Side-chain preferences of a nanobody against a NifU N-terminal domain protein

The nanobody covers a surface where helix meets strand on its target, a NIF system FeS cluster assembly NifU N-terminal domain-containing protein from Gammaproteobacteria. The structures and binding effects described here are plausible, but all are computed rather than measured.

Target sequence: MKLLKNKQHDLYNTTVMDLFYRSRYCENNNKLKGVSIECKKSDVATGSILKLICKTENNKISSARYQVYGCPYLMASAEWLCETVQGKSASQLKKLKIMDLMKILSIPTERKSIILILEDVVDGIRLQL

Starting nanobody: QVQLVESGGGLVQAGGSLRLSCAASGNYSSVSRFGWYRQTPGSQRELVATILLFRGDAAGNTNYVDSVKGRFTISGDNAKNTVYLQMSSLKPEDTAVYYCNLKTLDRSTGDILDYWGQGTQVTVSS

Folding the sequences together gives this model.
């Protein structure tokens, strides 16, 4: 279980805190069964890494897991993303409004690169479906 | 509009090596999926290898069909807008026309656009 330090806890809204501690879709070295597709994006400037691992059935995402290194906004975003993509087809993924996370998670403007990382990873998954 | 040009095919003896190149020109999205496919007469085009590339990054997710794992390596060179297929330990069964494929995203619609090269012949003699 991840534990935020007291100072960091005060910086983040309740939605970030819920997703960060939920960690339902965080990959703990368990491999998904069946056909799996992956997309990993690194951001050198921030040292951030996001890897999305998806199992597909009938051209839809049947399960999704993530591996992440970075700030709590990125970690919460990854958890949200895995929950959101469940059951979605490539055309449904095209319609995702990932930029809305800026408002939902109160992500500060200087951390907008988190949204770009998520968009790239989703697009990378779409190109494999 | 994207154009793909393959090169590097030819005749090689079994056990030998070849390096195929696929040069891409034109504008395509910051994330793109390149693939190598091959086809023999009378058969469907078979996926060989794919690489998912981000503009500005060299590292990408790669996938291979089981019959080429450990023998073929797909890679990208963003400075040259080129992807490669390094083929080693070639077998007569690898004889085929090899095609480069690019899947990218239309910037305005988000639709997947699918581009193909014209192919390059690889012939592996015993």
């Amino acid at each position: 279980m991840k534990l935020l330090k007291n100072k960091q806890h005060d910086l983040y809204n309740t939605t970030v805190m819920d997703l960060f501690y939920r960690s339902r879709y965080c990959e703990n070295n368990n491999k998904l069964k069946g056909v799996s597709i992956e997309c990993k994006k690194s951001d050198v400037a921030t040292g951030s890494i996001l890897k999305l691992i998806c199992k597909t059935e009938n051209n839809k995402i049947s399960s999704a897991r993530y591996q992440v290194y970075g700030c709590p906004y990125l970690m919460a975003s990854a958890e949200w993303l895995c929950e959101t993509v469940q059951g979605k087809s490539a055309s449904q993924l095209k319609k995702l409004k990932i930029m809305d996370l800026m408002k939902i998670l109160s992500i500060p403007t200087e951390r907008k690169s988190i949204i770009l990382i998520l968009e790239d990873v989703v697009d990378g998954i779409r190109l494999q479906l | 509009q994207v154009q793909l040009v393959e090169s590097g095919g030819g005749l090689v003896q079994a056990g030998g090596s070849l390096r195929l190149s696929c040069a891409a020109s034109g504008n395509y999205s910051s994330v793109s999926r390149f693939g190598w496919y091959r086809q023999t007469p009378g058969s469907q085009r078979e996926l060989v290898a794919t690489i998912l590339l981000f503009r500005g990054d060299a590292a990408g997710n790669t996938n291979y069909v089981d019959s080429v794992k450990g023998r073929f390596t797909i890679s990208g060179d963003n400075a040259k807008n080129t992807v490669y297929l390094q083929m080693s330990s070639l077998k007569p069964e690898d004889t085929a026309v090899y095609y480069c494929n690019l899947k990218t995203l239309d910037r305005s619609t988000g639709d997947i656009l699918d581009y193909w090269g014209q192919g390059t012949q690889v012939t592996v003699s015993s």

The first mutant is V31→H/S32→Y/F54→N/K103→R. Originally, binder V31 in CDR1 rests on target D123 and L127, F54 in CDR2 covers target C39, K41 and D120, and S32 and K103 graze target L127. Predicted binding is much weaker. H31 meets target D120 and R103 meets L127, but Y32 and N54 make little contact, and binder D57 loses its salt bridge to target K41. Losing nonpolar bulk at position 54 may contribute.

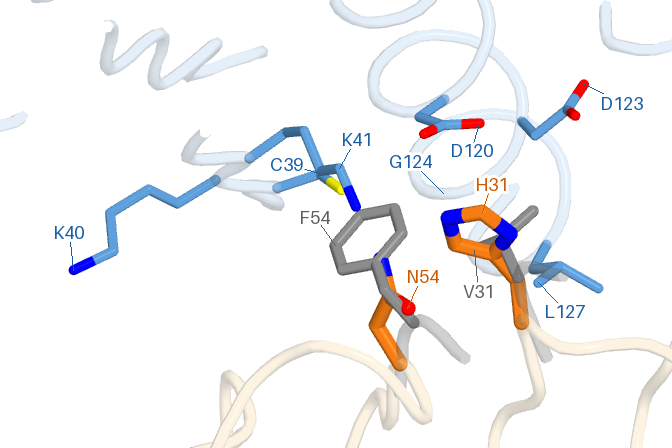
V31→H and F54→N, with old side chains in gray, new ones in orange and target residues, including K41, D120 and L127, in blue. The close-ups each come from a single predicted structure, whose polar contacts are dashed; the text counts only contacts that most of the models share.

L52→F, again on the starting design, changes a CDR2 leucine lying between target C39 on the strand and G124 and L127 on the helix. The modelled interaction gets far weaker, and no reliable binding arrangement emerges. The ring is probably too large for this space.

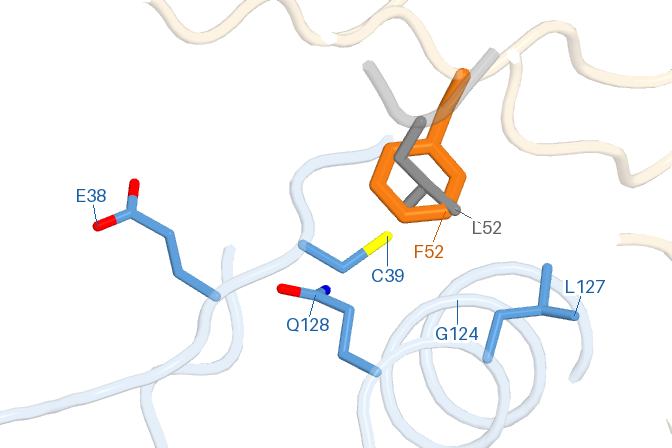
L52→F beside target C39, G124 and L127.

L52→T replaces the same leucine between strand and helix. It is predicted to be deleterious. Threonine only brushes target G124 and Q128, and seems too short and polar to fill the site.

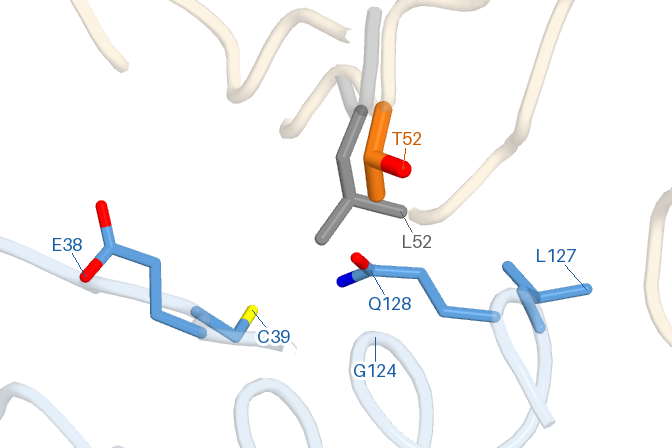
L52→T beside target C39, G124 and Q128.

In CDR3, T109→W/I112→L alters a threonine that skims target K94 and an isoleucine set against target L127. Predicted binding is far weaker. The nanobody cannot be placed with confidence, so contacts cannot show which mutation is responsible.

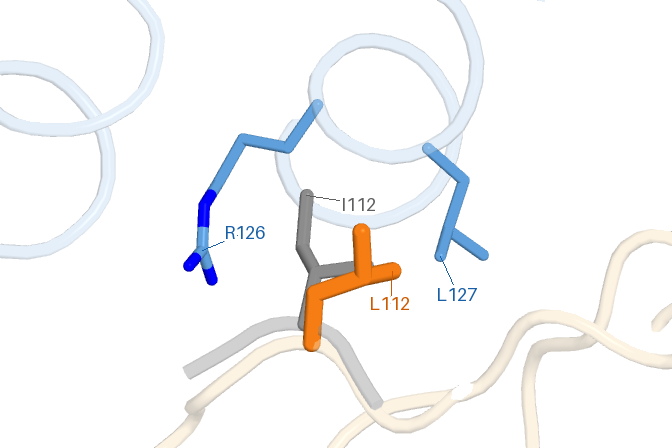
I112→L near target R126 and L127.

L52→F/F54→Y changes two CDR2 residues that share target C39 and reach toward the helix. The pair is predicted to be strongly deleterious. The binding arrangement is again uncertain, as it is with L52→F alone, so little can be inferred about the tyrosine.

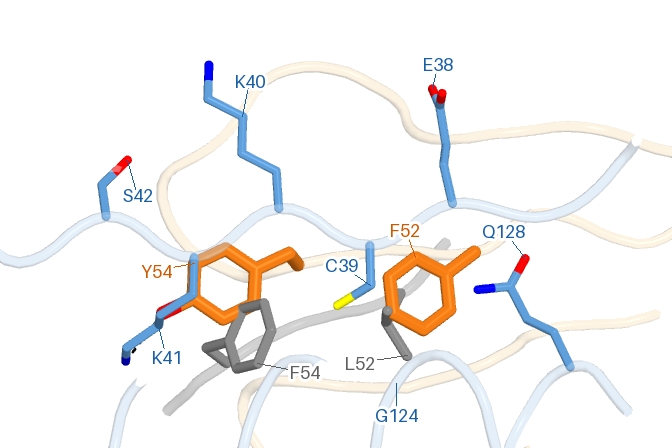
L52→F and F54→Y near target C39, K41 and G124.

R33→N/F54→I replaces the CDR2 phenylalanine over target C39, K41 and D120, along with a CDR1 arginine that lies on target L127 and Q128 and hydrogen-bonds to the L127 backbone. Predicted binding is stronger, making this the best design so far. N33 keeps the hydrogen bond and I54 rests on target K41. Binder V31 gains target D120, and binder D57 bonds to the backbone of target S42. Smaller side chains may let the loops settle more closely, though neither mutation is isolated.

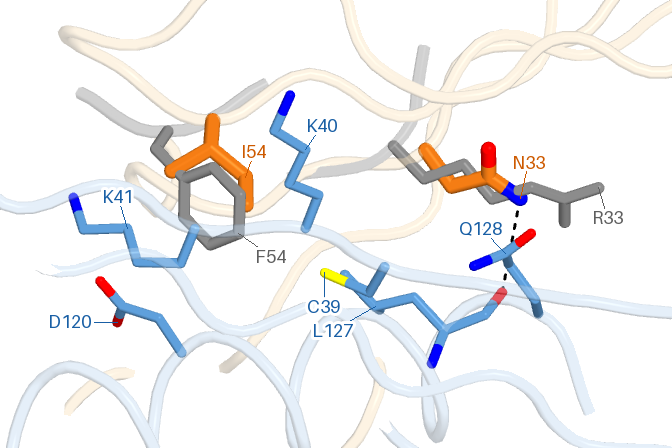
R33→N and F54→I with target K41, D120, L127 and Q128.

On this new background, T104→I/L105→W/D111→Q/I112→Q alters CDR3. Binder L105 and I112 press on target L127, which T104 grazes; L105 also meets target D123, and D111 forms a salt bridge with target K94. The modelled interaction gets much weaker, leaving no dependable pose. Crowding by tryptophan, loss of the charge pair and added polarity beside L127 are all possible causes.

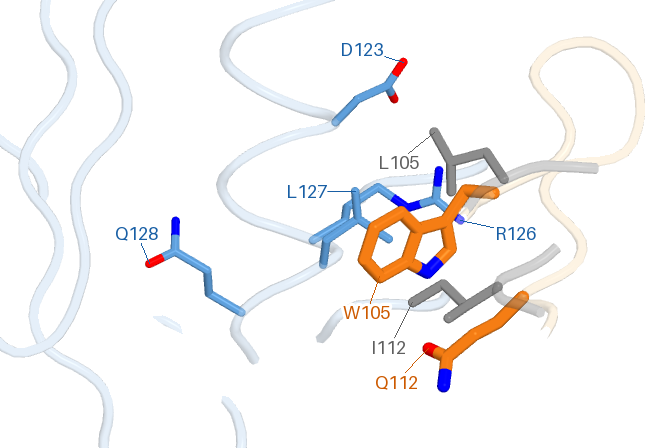
L105→W and I112→Q, overlaid on the earlier design's pose, near target D123, R126 and L127.

N33→L exchanges the asparagine bonded to the backbone of target L127. The mutation is predicted to be beneficial and is carried forward. Leucine gives up the hydrogen bond and lies against L127, while binder V31 loses its contact there. Nonpolar cover for the target leucine appears to be worth more than that bond.

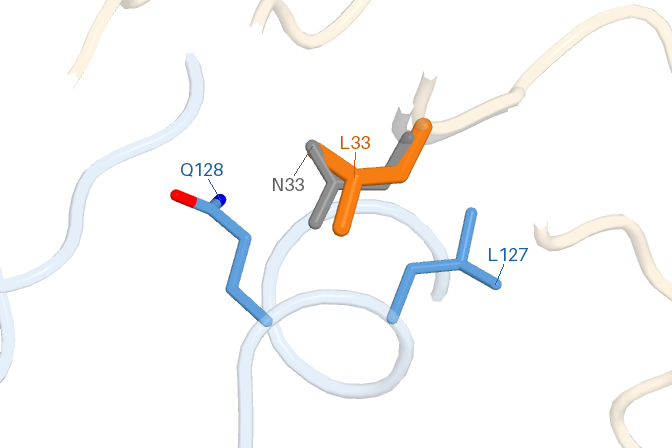
N33→L beside target L127 and Q128.

Next comes S32→R/L52→I/D57→L/D111→P. Binder S32 skims target L127, L52 sits on target C39 and G124, D57 engages target K41 and S42, and D111 pairs with target K94. Predicted binding is much weaker than for the best design so far. R32 remains peripheral, I52 keeps only C39, L57 keeps only K41, and P111 has no lasting contact. The lost salt bridge and a poorer fit at position 52 are plausible contributors.

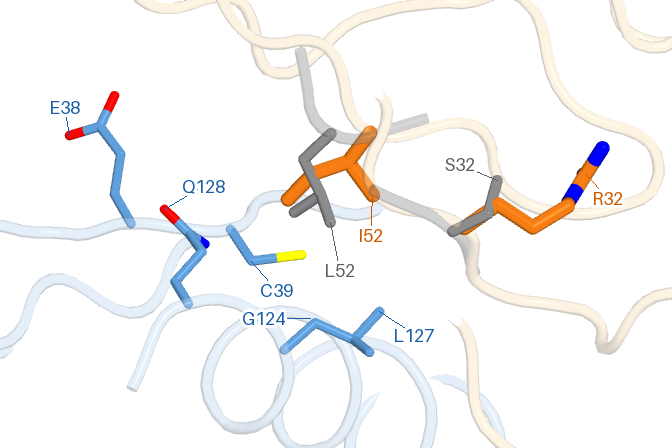
L52→I and S32→R near target C39, G124 and L127.

A58→P changes a CDR2 alanine that has no persistent contact with the target. It is predicted to be neutral and is not retained. Proline likewise makes no stable contact, which probably explains the tolerance, although binder D57 loses its packing against target S42.

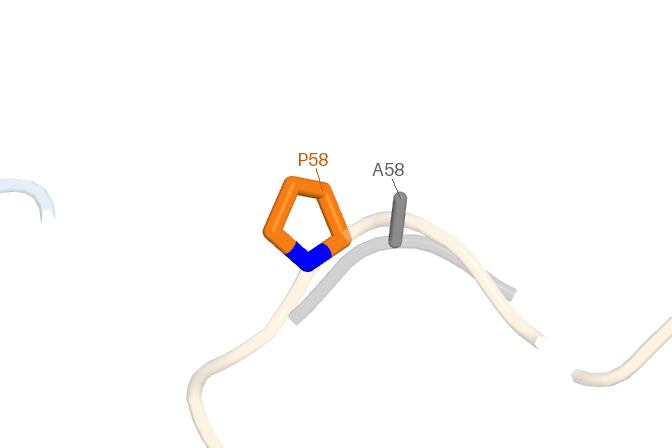
A58→P, with no target residue near enough to be drawn.

F34→W/L105→P combines a CDR1 position that does not engage the target with the CDR3 leucine on target D123 and L127. The modelled interaction is essentially unchanged, so the best design so far stands. W34 stays out of the interface, and P105 touches the same residues as leucine did, suggesting that a compact nonpolar ring suffices there.

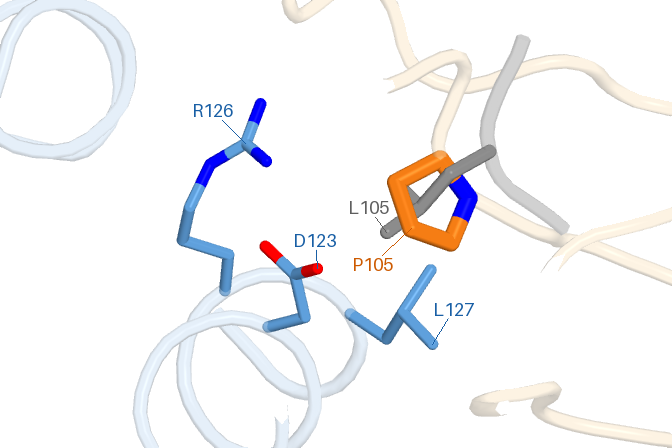
L105→P beside target D123, R126 and L127.

F34→W/D57→E/A58→P/L105→P unites the two preceding mutants and also lengthens the binder aspartate that contacts target K41 and S42. Predicted binding is stronger, and all four mutations are kept. W34, E57 and P58 make no lasting target contact, while P105 still covers target D123 and L127. Binder L52 now reaches target L127 and Q128, and I54 reaches target D120. CDR2 may have shifted toward the helix, but whether D57→E acts alone or needs its partners is unresolved.

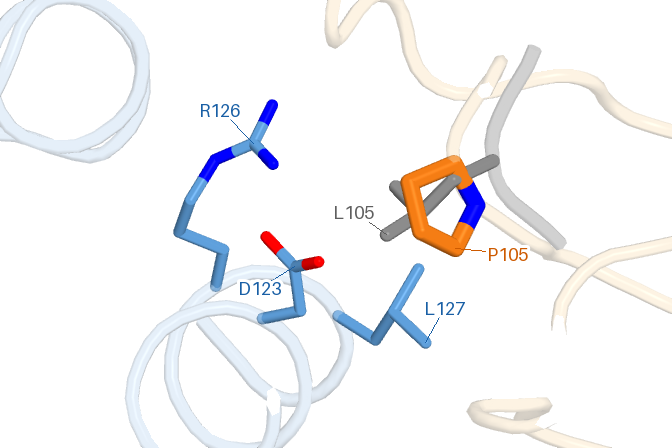
L105→P in the four-mutation variant, with target D123, R126 and L127.

K103→M/I112→Y alters two CDR3 residues at target L127, which the lysine brushes and the isoleucine leans on. The modelled interaction gets weaker. Both new side chains lie against L127, and Y112 also contacts target R126 and bonds to its backbone. These added contacts do not explain the decline.

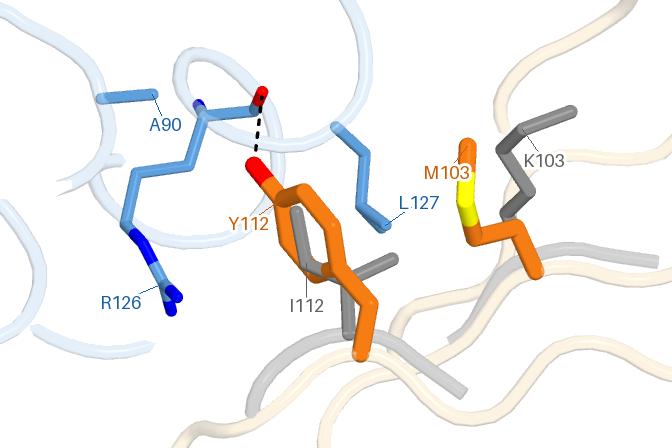
K103→M and I112→Y near target A90, R126 and L127.

I54→F/T109→S restores phenylalanine where isoleucine meets target K41 and D120, and trims the threonine grazing target K94. This mutant is predicted to be deleterious. Both positions keep their partners, so the cause is unclear, although a preference for isoleucine at position 54 would agree with the R33→N/F54→I result.

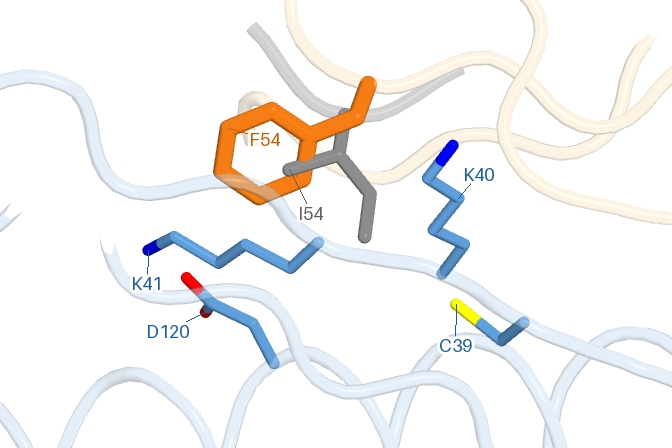
I54→F beside target C39, K41 and D120.

S32→I/L33→M/K103→L/D111→Q replaces the binder leucine on target L127, two residues that lightly touch L127, and the aspartate paired with target K94. Predicted binding is far weaker, with no trustworthy pose. Removing the charge at position 111 is a reasonable suspect, but the other mutations could also matter.

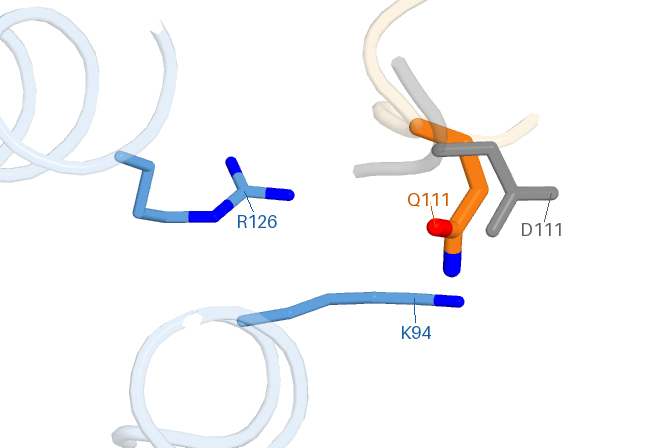
D111→Q, overlaid on the earlier design's pose, near target K94 and R126.

The best design overall carries R33→L/F34→W/F54→I/D57→E/A58→P/L105→P. Its predicted binding is much stronger than that of the starting nanobody, and its interface is modelled with confidence.

Final nanobody: QVQLVESGGGLVQAGGSLRLSCAASGNYSSVSLWGWYRQTPGSQRELVATILLIRGEPAGNTNYVDSVKGRFTISGDNAKNTVYLQMSSLKPEDTAVYYCNLKTPDRSTGDILDYWGQGTQVTVSS

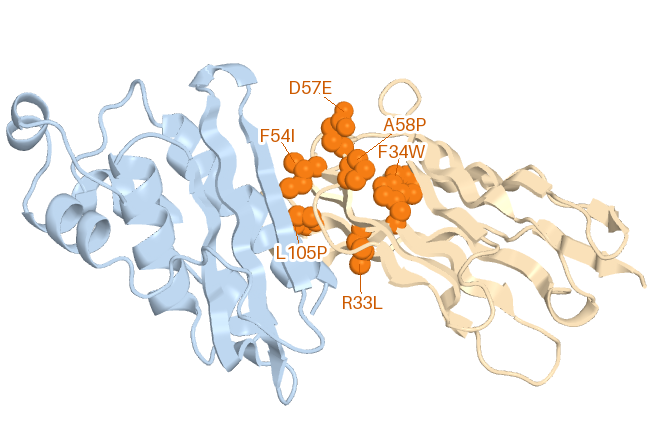
The whole final complex, with the target in pale blue, the binder in pale orange and side chains that differ from the start as orange spheres.

The predictions favor moderately sized nonpolar side chains along the target helix. Binder L33, L52, P105 and I112 surround target L127, while V31 covers target D120 and D123. Binder L52 and I54 span helix and strand, reaching target C39 and K41 respectively. Leucine fares best among the residues tried at positions 33 and 52, isoleucine seems preferable at 54, and either leucine or proline serves at 105. Polar contacts border this patch: binder D111 pairs with target K94, the G110 backbone bonds to target R126, and binder A59 and framework N61 hydrogen-bond to the target backbone along the strand.

The predictions argue most directly against an aromatic ring or a small polar residue at position 52. They also favor keeping the acid at 111 and the isoleucine at 112, since every mutant replacing either has weaker predicted binding, though always in company with other mutations.